Q: What surface of the target does this binder cover?

A: The target is a bacterial BrnT family toxin, and the binder, an antibody Fv, is modelled over a patch where helices, strands and loops come together. All the structures and changes in binding discussed here are computed, not measured.

Q: Here is the target sequence: MWDWDEEKRRSNLAKHGVDFAAIEDFEWSSALIRTDARRDYSELREAALGLIGPRVHFVAFTRRSGRIRIICLRKANGREEKLWIAERGS

And here is the starting design: VH: EVQLVQSGAEVKKPGESLKISCKGSGYNFTDYAIGWVRQMPGKGLEWMGMIVPIYDITYYSEKFKVQVTISADKSISTAYLQWSSLKASDTAMYYCARTESRRKIRKEYWGQGTLVTVSS VL: DIVMTQTPLSLSVTPGQPASISCRSSQSLENPFGVDLLHWYLQKPGQSPQLLIYEASKRASGVPDRFSGSGSGTDFTLKISRVEAEDVGVYYCMQDIQQPETFGQGTKVEIK

Here is the predicted structure of the unmutated complex.
Amino acid sequence: MWDWDEEKRRSNLAKHGVDFAAIEDFEWSSALIRTDARRDYSELREAALGLIGPRVHFVAFTRRSGRIRIICLRKANGREEKLWIAERGS
Amino acid sequence: EVQLVQSGAEVKKPGESLKISCKGSGYNFTDYAIGWVRQMPGKGLEWMGMIVPIYDITYYSEKFKVQVTISADKSISTAYLQWSSLKASDTAMYYCARTESRRKIRKEYWGQGTLVTVSS
Amino acid sequence: DIVMTQTPLSLSVTPGQPASISCRSSQSLENPFGVDLLHWYLQKPGQSPQLLIYEASKRASGVPDRFSGSGSGTDFTLKISRVEAEDVGVYYCMQDIQQPETFGQGTKVEIK
């Protein structure tokens, strides 16, 4: 189960052109997932690179009390796209 | 309207090569991944791998990684599954399936299947 | 690889009676967002597989409400409240939380 801050959703949509609802189409089986190695937060922060439709996207999220909170959702930049291709391709 | 149409049944001998096809229509071919699934006679379904045409990236189940080649030709909206040297154990039905990028499931659209028979 | 184990492997059901199929996975199928990436397919005799249930409990478009899915984590169930003749075939569970994607062995449902 996931949620988001509505103000954050509107800000993300205005800034990146991606609605948080698009996360429902995120392809987890081919995703590259990373946890923040510093761990100086009260909640774990994680990021993933994965497909939504034809394009690799970046999602940042946290886990809290059995909920997942989306912080950012956007198209991957060139470096991230190349990373995903290198780690997930043949 | 979305359709995946596979090439026809094949009867082959061991050692021969084969390339079967899966043509997508009714959608933008590069917008979705195409997976390949094997079903041996009287057996269940096995995921073989998939291709992401926009990035020209393939994934393989380790079992099939060196046995087959998955490819696509975007100009004719077609994915391929290919063997360089068939074995009798390759006798099976082969399905292509399109991934779904919306709230629906990954493999909502399937081809009709291609029966490959390899006999000595 | 995630091993998917279905029970039973075969069912003979009197028309109008319920059926229940279990699927167990060797690892949790829950994605980072708490969604179980477990799906159910039906392959009718002589046909390609078709989607019935996705994300453990959601019915695919056009699937009758007599089909329902439940469960979480590693234990999942498909139920048919009243089996009809058109429900004959082999039912497969499948996970796509990680590659390779894997199917259960299948459960053949027949009318007796």
């Amino acid at each position: 189960m996931w949620d988001w801050d509505e103000e954050k959703r509107r800000s993300n949509l205005a800034k990146h052109g991606v609605d948080f609802a698009a996360i429902e189409d995120f392809e987890w089986s081919s995703a590259l997932i990373r946890t923040d190695a510093r761990r100086d937060y009260s909640e774990l922060r994680e990021a993933a690179l994965g497909l939504i439709g034809p394009r690799v996207h970046f999602v940042a999220f946290t886990r809290r009390s059995g909920r997942i909170r989306i912080i950012c959702l956007r198209k991957a930049n060139g470096r991230e796209e190349k990373l995903w291709i290198a780690e997930r391709g043949s | 309207e979305v359709q995946l149409v596979q090439s026809g049944a094949e009867v082959k001998k061991p050692g021969e090569s084969l390339k079967i096809s899966c043509k997508g229509s009714g959608y933008n071919f590069t917008d979705y991944a195409i997976g390949w699934v094997r079903q041996m006679p009287g057996k269940g379904l096995e995921w073989m791998g998939m291709i992401v045409p926009i990035y020209d990236i393939t994934y393989y189940s380790e079992k099939f990684k060196v046995q087959v080649t998955i490819s696509a030709d975007k100009s004719i909206s077609t994915a391929y599954l290919q063997w360089s040297s068939l074995k009798a154990s390759d006798t099976a039905m082969y399905y292509c399936a399109r991934t779904e990028s919306r709230r629906k499931i990954r493999k909502e659209y399937w081809g009709q299947g291609t029966l490959v028979t390899v006999s000595s | 690889d995630i091993v998917m184990t279905q029970t039973p492997l075969s069912l003979s059901v009197t028309p109008g009676q319920p059926a229940s199929i279990s699927c167990r996975s060797s690892q949790s199928l829950e994605n980072p967002f708490g969604v179980d990436l477990l799906h159910w397919y039906l392959q009718k005799p002589g046909q390609s597989p078709q989607l019935l249930i996705y994300e453990a409990s959601k019915r695919a478009s056009g699937v009758p409400d007599r089909f329902s899915g439940s469960g979480s984590g590693t234990d999942f169930t498909l139920k048919i409240s009243r089996v009809e003749a058109e429900d004959v075939g082999v039912y497969y569970c499948m996970q796509d939380i990680q590659q390779p994607e894997t199917f259960g062995q299948g459960t053949k449902v027949e009318i007796k």

Numbering runs sequentially along each chain, not by an antibody scheme. Binder residues are marked heavy or light, and each candidate is made from the running best and compared with it. What does heavy Tyr55Leu do?

A: The predicted effect is negative, so the start remains the running best. This CDR-H2 mutation removes an aromatic ring and its hydroxyl, but neither design can be placed reliably on the target, so contacts cannot explain the loss.

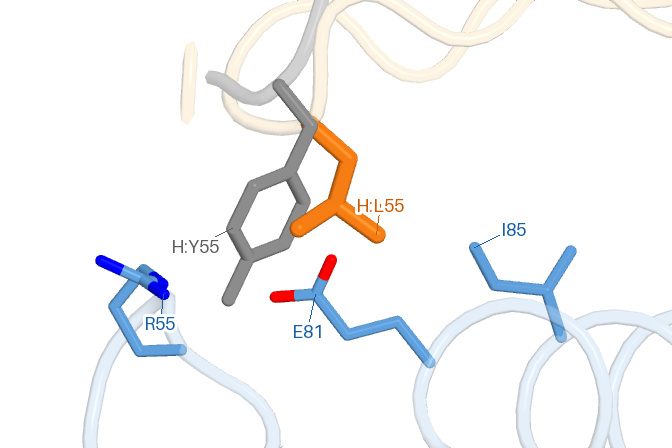
Heavy Tyr55Leu near target Arg55, Glu81 and Ile85, with the old binder laid onto the new pose, the old side chain gray, the new one orange and target residues blue. Each close-up shows one of several predicted models, with close polar atoms joined by dashes; the text goes by what most predictions agree on, which may be fewer bonds.

Q: What about heavy Ile54Phe, next door?

A: Predicted affinity increases, and this candidate becomes the running best. The isoleucine version has no dependable pose, whereas the phenylalanine rests against target Pro54 and Arg55. A flat ring plausibly suits both the proline ring and the long arginine side chain.

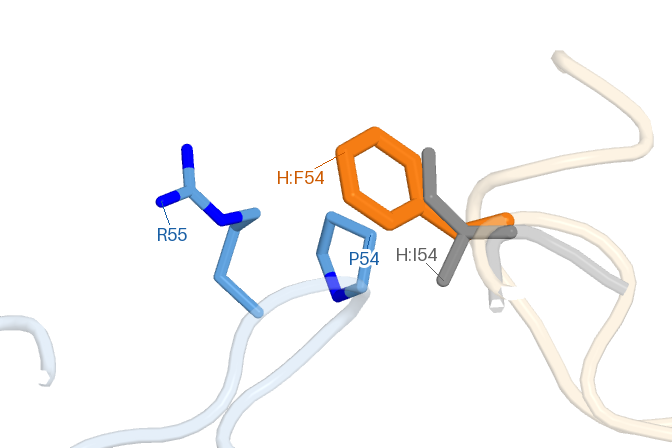
Heavy Ile54Phe beside target Pro54 and Arg55.

Q: How does heavy Phe54Met + light Phe33Gln fare?

A: It brings a large predicted loss. In the running best, heavy Phe54 meets target Pro54 and Arg55, while light Phe33, in CDR-L1, nestles among target Trp2, Ile23, Trp28, Phe61, Ile68 and Ile70. The candidate's placement is uncertain. Polar glutamine seems a poor match for that hydrophobic pocket, but either mutation could be responsible.

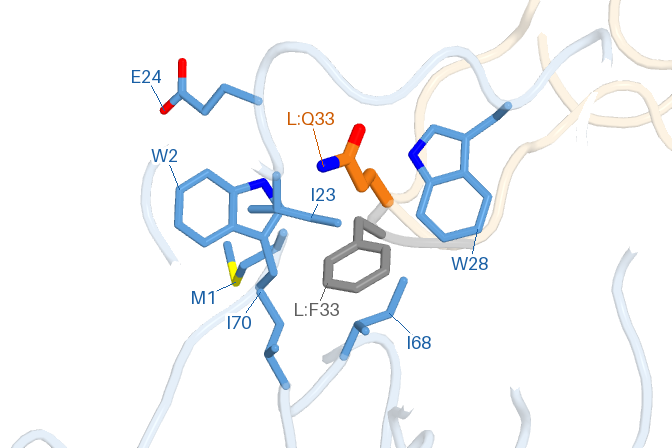
Light Phe33Gln with target Trp2, Ile23, Trp28, Ile68 and Ile70.

Q: And light Pro32Leu + Gln99Lys?

A: The calculation strongly disfavors the pair. Light Pro32, in CDR-L1, lies against target Trp28 and Phe61, and light Gln99, in CDR-L3, against target Ser29. With the rigid proline gone and a positive charge added, no trustworthy pose emerges, and this candidate cannot separate the two effects.

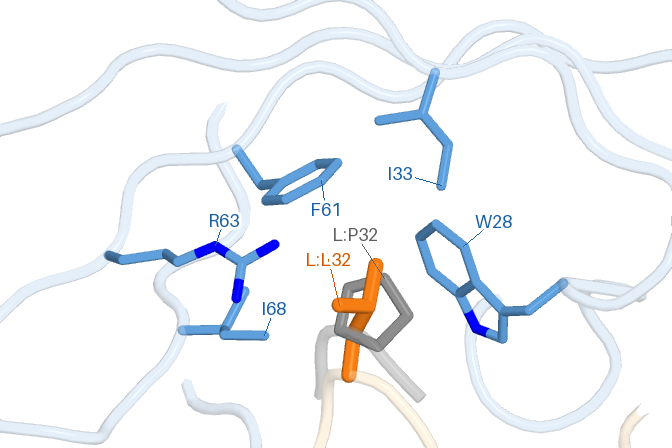
Light Pro32Leu near target Trp28, Ile33, Phe61, Arg63 and Ile68.

Q: What happens with light Phe33Lys?

A: Predicted affinity decreases sharply. The phenylalanine occupies the pocket around target Trp2, Ile23 and Trp28, while the lysine version has no clear position on the target. Burying a charge among nonpolar side chains is costly, which is the likely reason.

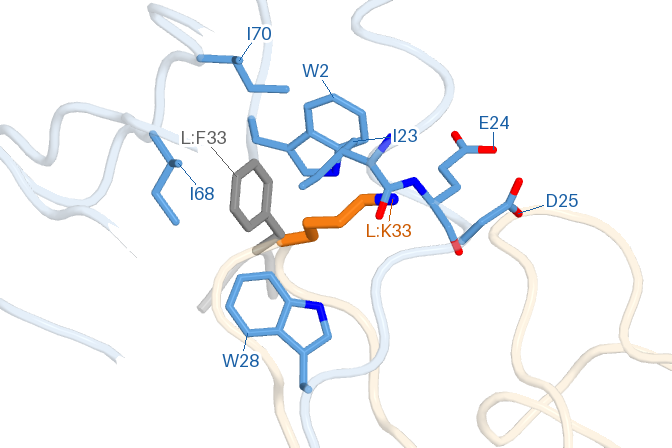
Light Phe33Lys, laid onto the earlier design's pose, near target Trp2, Ile23, Glu24, Asp25 and Trp28.

Q: What does heavy Phe54Leu give?

A: A large predicted loss. The packing against target Pro54 and Arg55 gives way to an unreliable pose. Leucine is hydrophobic, like the original isoleucine, so greasiness alone appears insufficient here, and the broad aromatic face probably matters.

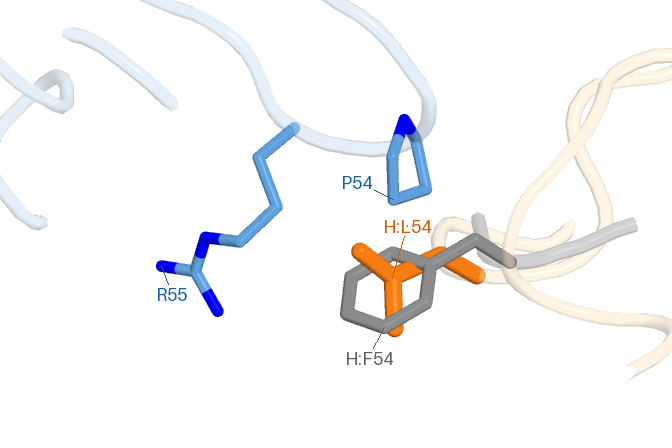
Heavy Phe54Leu next to target Pro54 and Arg55.

Q: How about heavy Arg102Lys + light Ile97Tyr?

A: The predicted effect is negative. Heavy Arg102, in CDR-H3, hydrogen-bonds through its backbone to target Asp25, and light Ile97, in CDR-L3, only grazes target Trp28 and Ser29. Lysine keeps the charge and tyrosine adds bulk, but the resulting complex is too uncertain to show which does the harm.

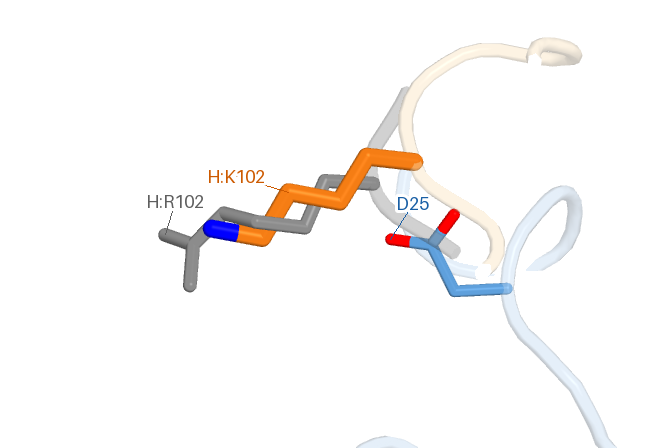
Heavy Arg102Lys beside target Asp25.

Q: What is the result of light Pro32Ile?

A: The modelled interface deteriorates greatly. Proline fits against the rings of target Trp28 and Phe61, and with isoleucine the binder no longer settles into a credible pose. Both residues are nonpolar, so proline's compact shape or its restraint on the loop may be what counts.

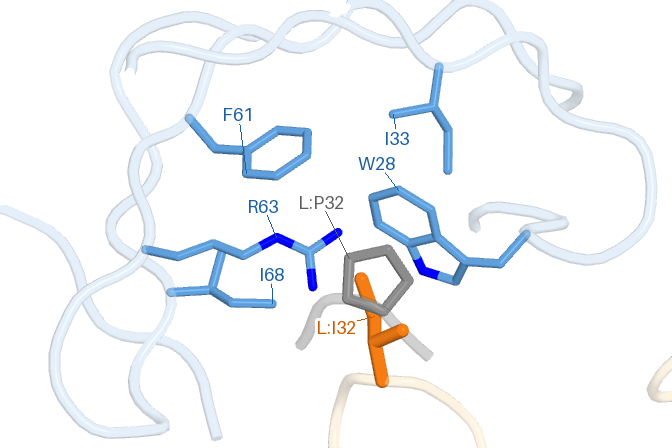
Light Pro32Ile with target Trp28, Ile33, Phe61, Arg63 and Ile68.

Q: And light Pro32Leu by itself?

A: It is strongly disfavored by the calculation. No dependable arrangement replaces the proline's contacts with target Trp28 and Phe61. This mutation is therefore enough for a large predicted loss without light Gln99Lys, which supports a specific role for the proline.

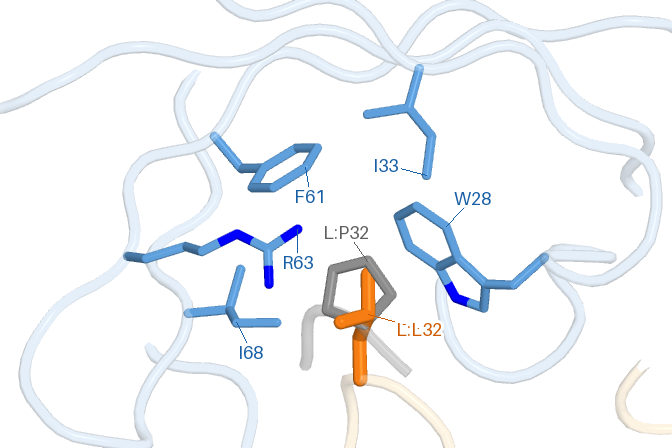
Light Pro32Leu beside target Trp28, Phe61 and their neighbours.

Q: What comes of heavy Tyr55Arg?

A: Predicted affinity decreases steeply. In the running best, the tyrosine lies among target Leu51, Arg55, Val56, Glu81, Trp84 and Ile85, hydrogen-bonding to the Val56 backbone and to Glu81. Arginine could in principle pair with that glutamate, but the candidate cannot be positioned reliably. Since leucine also loses ground, the site seems to favor a ring combined with a polar tip.

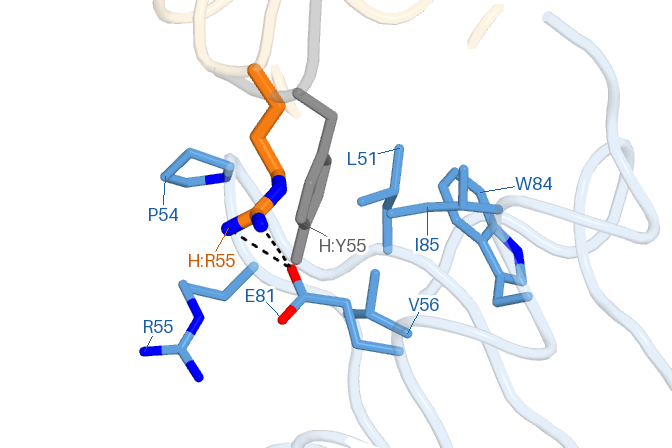
Heavy Tyr55Arg among target Leu51, Arg55, Val56, Glu81, Trp84 and Ile85.

Q: How does light Asn31Val compare?

A: The predicted effect is strongly negative. This CDR-L1 asparagine leans on target Trp28, and the valine version yields no convincing pose. That contact alone does not explain so large an effect, though a side chain branched close to the backbone might disturb the loop carrying light Pro32 and Phe33.

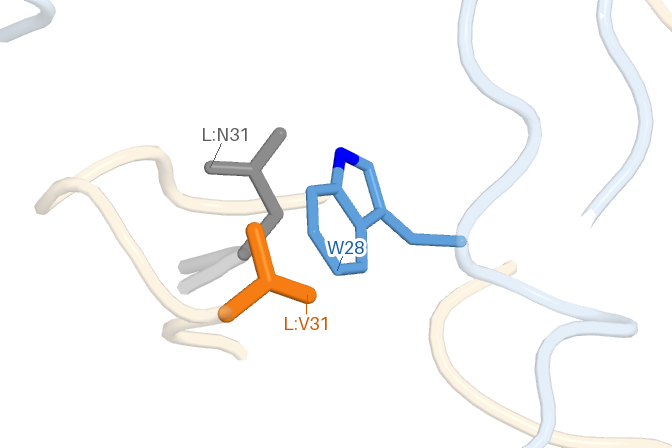
Light Asn31Val next to target Trp28.

Q: What about light Gln99Leu + Glu101Lys?

A: The pair gives a large predicted gain and joins heavy Phe54 in the running best. Light Leu99 keeps the glutamine's contact with target Ser29 and extends to Ser30. Light position 101, also in CDR-L3, merely brushes target Ser29 before and after, while heavy Ile57 loses touch with target Ile85. Leucine may pack more snugly, and the charge reversal may suit a surface bearing target Glu24 and Asp25, but neither mutation can be credited alone.

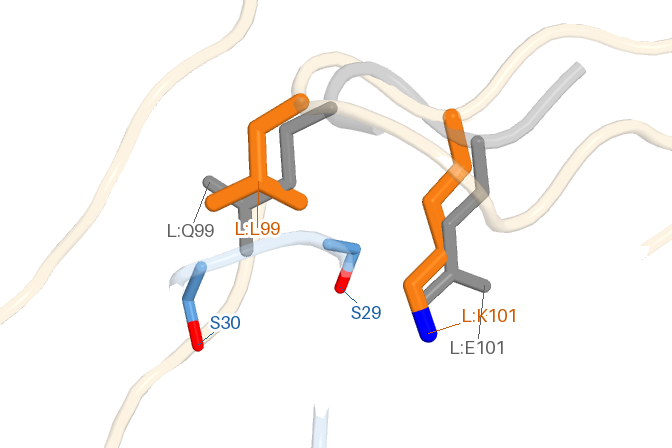
Light Gln99Leu + Glu101Lys with target Ser29 and Ser30.

Q: What does light Phe33Gly do?

A: The modelled interface deteriorates. Where phenylalanine fills the hydrophobic pocket, glycine makes only glancing contact with target Met1, Trp2 and Ile68. The binder still has a defined pose, so the loss plausibly reflects a pocket left empty.

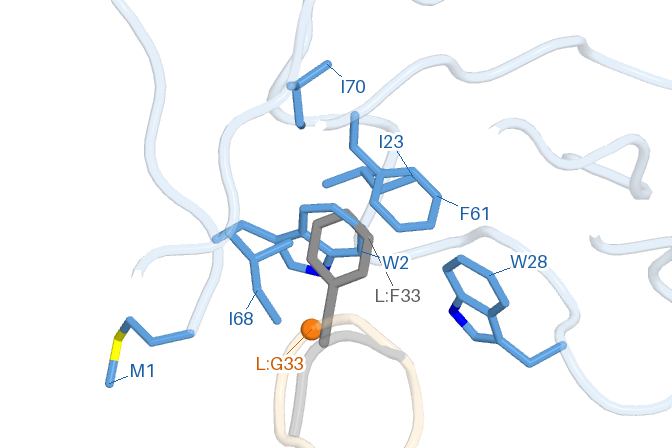
Light Phe33Gly with target Met1, Trp2, Ile23, Trp28, Phe61, Ile68 and Ile70.

Q: And heavy Lys104Gly?

A: The calculation favors it, and it is carried into the running best. The lysine, in CDR-H3, rests against target Glu24, whereas glycine makes a backbone hydrogen bond to target Asp25. Although a positive charge beside an acidic residue is given up, glycine's flexibility may let the loop turn its backbone toward the aspartate.

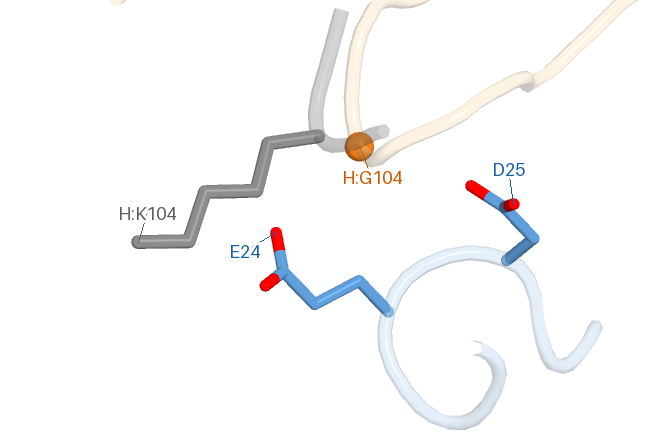
Heavy Lys104Gly near target Glu24 and Asp25.

Q: How does light Phe33Leu fare?

A: Predicted affinity is essentially unchanged, so phenylalanine stays. Leucine keeps the contacts with target Trp2, Ile23 and Trp28 but no longer reaches Phe61, Ile68 or Ile70. Partial filling by a nonpolar side chain is apparently enough in this design, even without a ring.

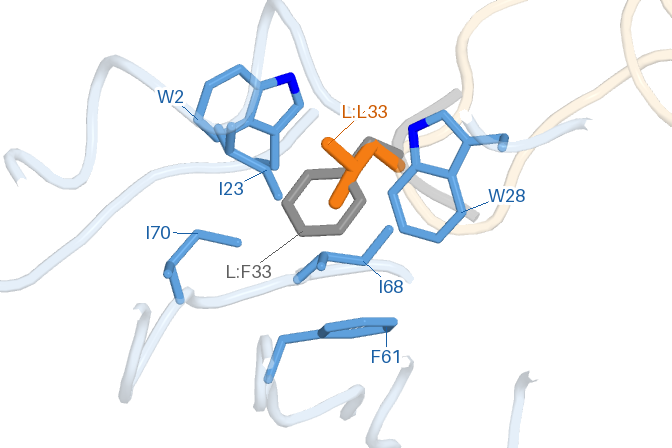
Light Phe33Leu among target Trp2, Ile23, Trp28, Phe61, Ile68 and Ile70.

Q: What happens with heavy Ser101Asn + light Asn31Phe?

A: There is a large predicted loss. Heavy Ser101, in CDR-H3, touches and hydrogen-bonds to target Asp25, and light Asn31 meets target Trp28. With both enlarged, the pose becomes doubtful. Crowding at either site is possible, but their shares cannot be separated.

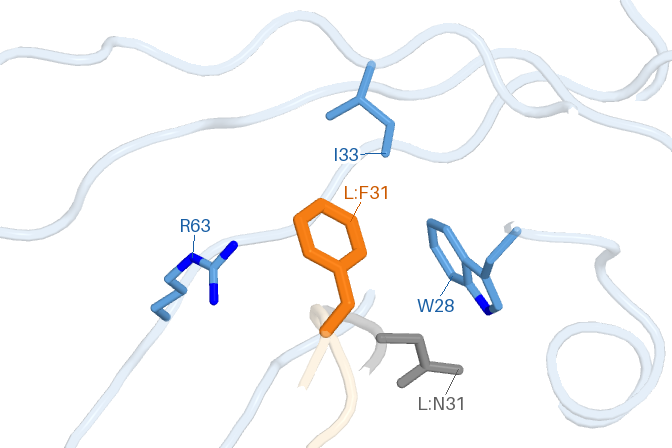
Light Asn31Phe near target Trp28, Ile33 and Arg63.

Q: And heavy Ile57Phe + Arg102Ser?

A: The predicted effect is about neutral, and the running best stands. In CDR-H2, heavy Phe57 keeps the isoleucine's contacts with target Trp84, Arg88 and Gly89 and adds Ile85, but heavy Tyr55 loses its contact with target Trp84, perhaps an even trade. Heavy Ser102 retains the hydrogen bond to target Asp25, as makes sense for a bond formed by the backbone.

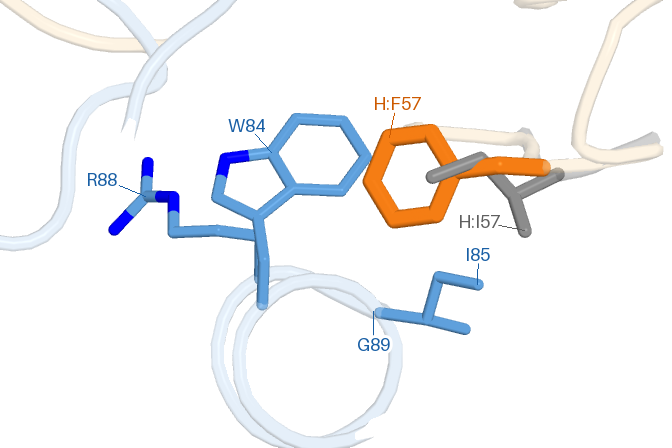
Heavy Ile57Phe beside target Trp84, Ile85, Arg88 and Gly89.

Q: Which design ranks highest overall?

A: The one carrying heavy Ile54Phe + Lys104Gly and light Gln99Leu + Glu101Lys. It shows a large predicted gain over the start, and its interface is modelled with confidence.

Its sequence is: VH: EVQLVQSGAEVKKPGESLKISCKGSGYNFTDYAIGWVRQMPGKGLEWMGMIVPFYDITYYSEKFKVQVTISADKSISTAYLQWSSLKASDTAMYYCARTESRRGIRKEYWGQGTLVTVSS VL: DIVMTQTPLSLSVTPGQPASISCRSSQSLENPFGVDLLHWYLQKPGQSPQLLIYEASKRASGVPDRFSGSGSGTDFTLKISRVEAEDVGVYYCMQDIQLPKTFGQGTKVEIK

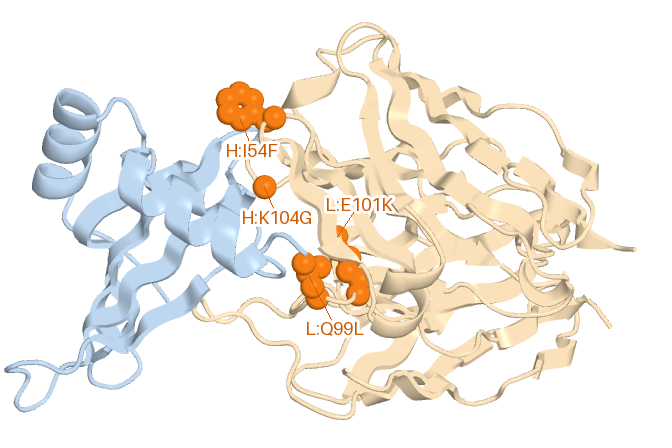
The whole final complex, with the target pale blue, the binder pale orange and the side chains that differ from the start as orange spheres.

Q: What does this target want from a binder?

A: In CDR-H2, the predictions favor aromatic residues: phenylalanine at heavy 54 against target Pro54 and Arg55, and tyrosine at heavy 55, hydrogen-bonded to target Val56 and Glu81. Nearby, heavy 57 covers target Trp84 and Arg88 and appears to accept isoleucine or phenylalanine. The backbones of heavy Thr58 and Tyr60 bond to target Ser90, though no candidate tests those positions.

In CDR-H3, they favor a loop that offers hydrogen bonds to target Asp25, from heavy Ser101 and the backbone of heavy 102 to 104, with glycine preferred to lysine at 104.

On the light chain, they favor Asn31 and Pro32 against target Trp28, and a sizeable nonpolar residue, phenylalanine or leucine, at light 33 in the adjoining pocket. Light Leu99 and Lys101 are favored as a pair near target Ser29.

The calculation argues against a charge or a missing side chain at light 33, leucine or isoleucine at light 32, valine at light 31, and the non-aromatic replacements tried at heavy 54 and 55. Hydrophobic residues are not interchangeable on this surface, and the predictions favor matching the shape of each site as well as its polarity.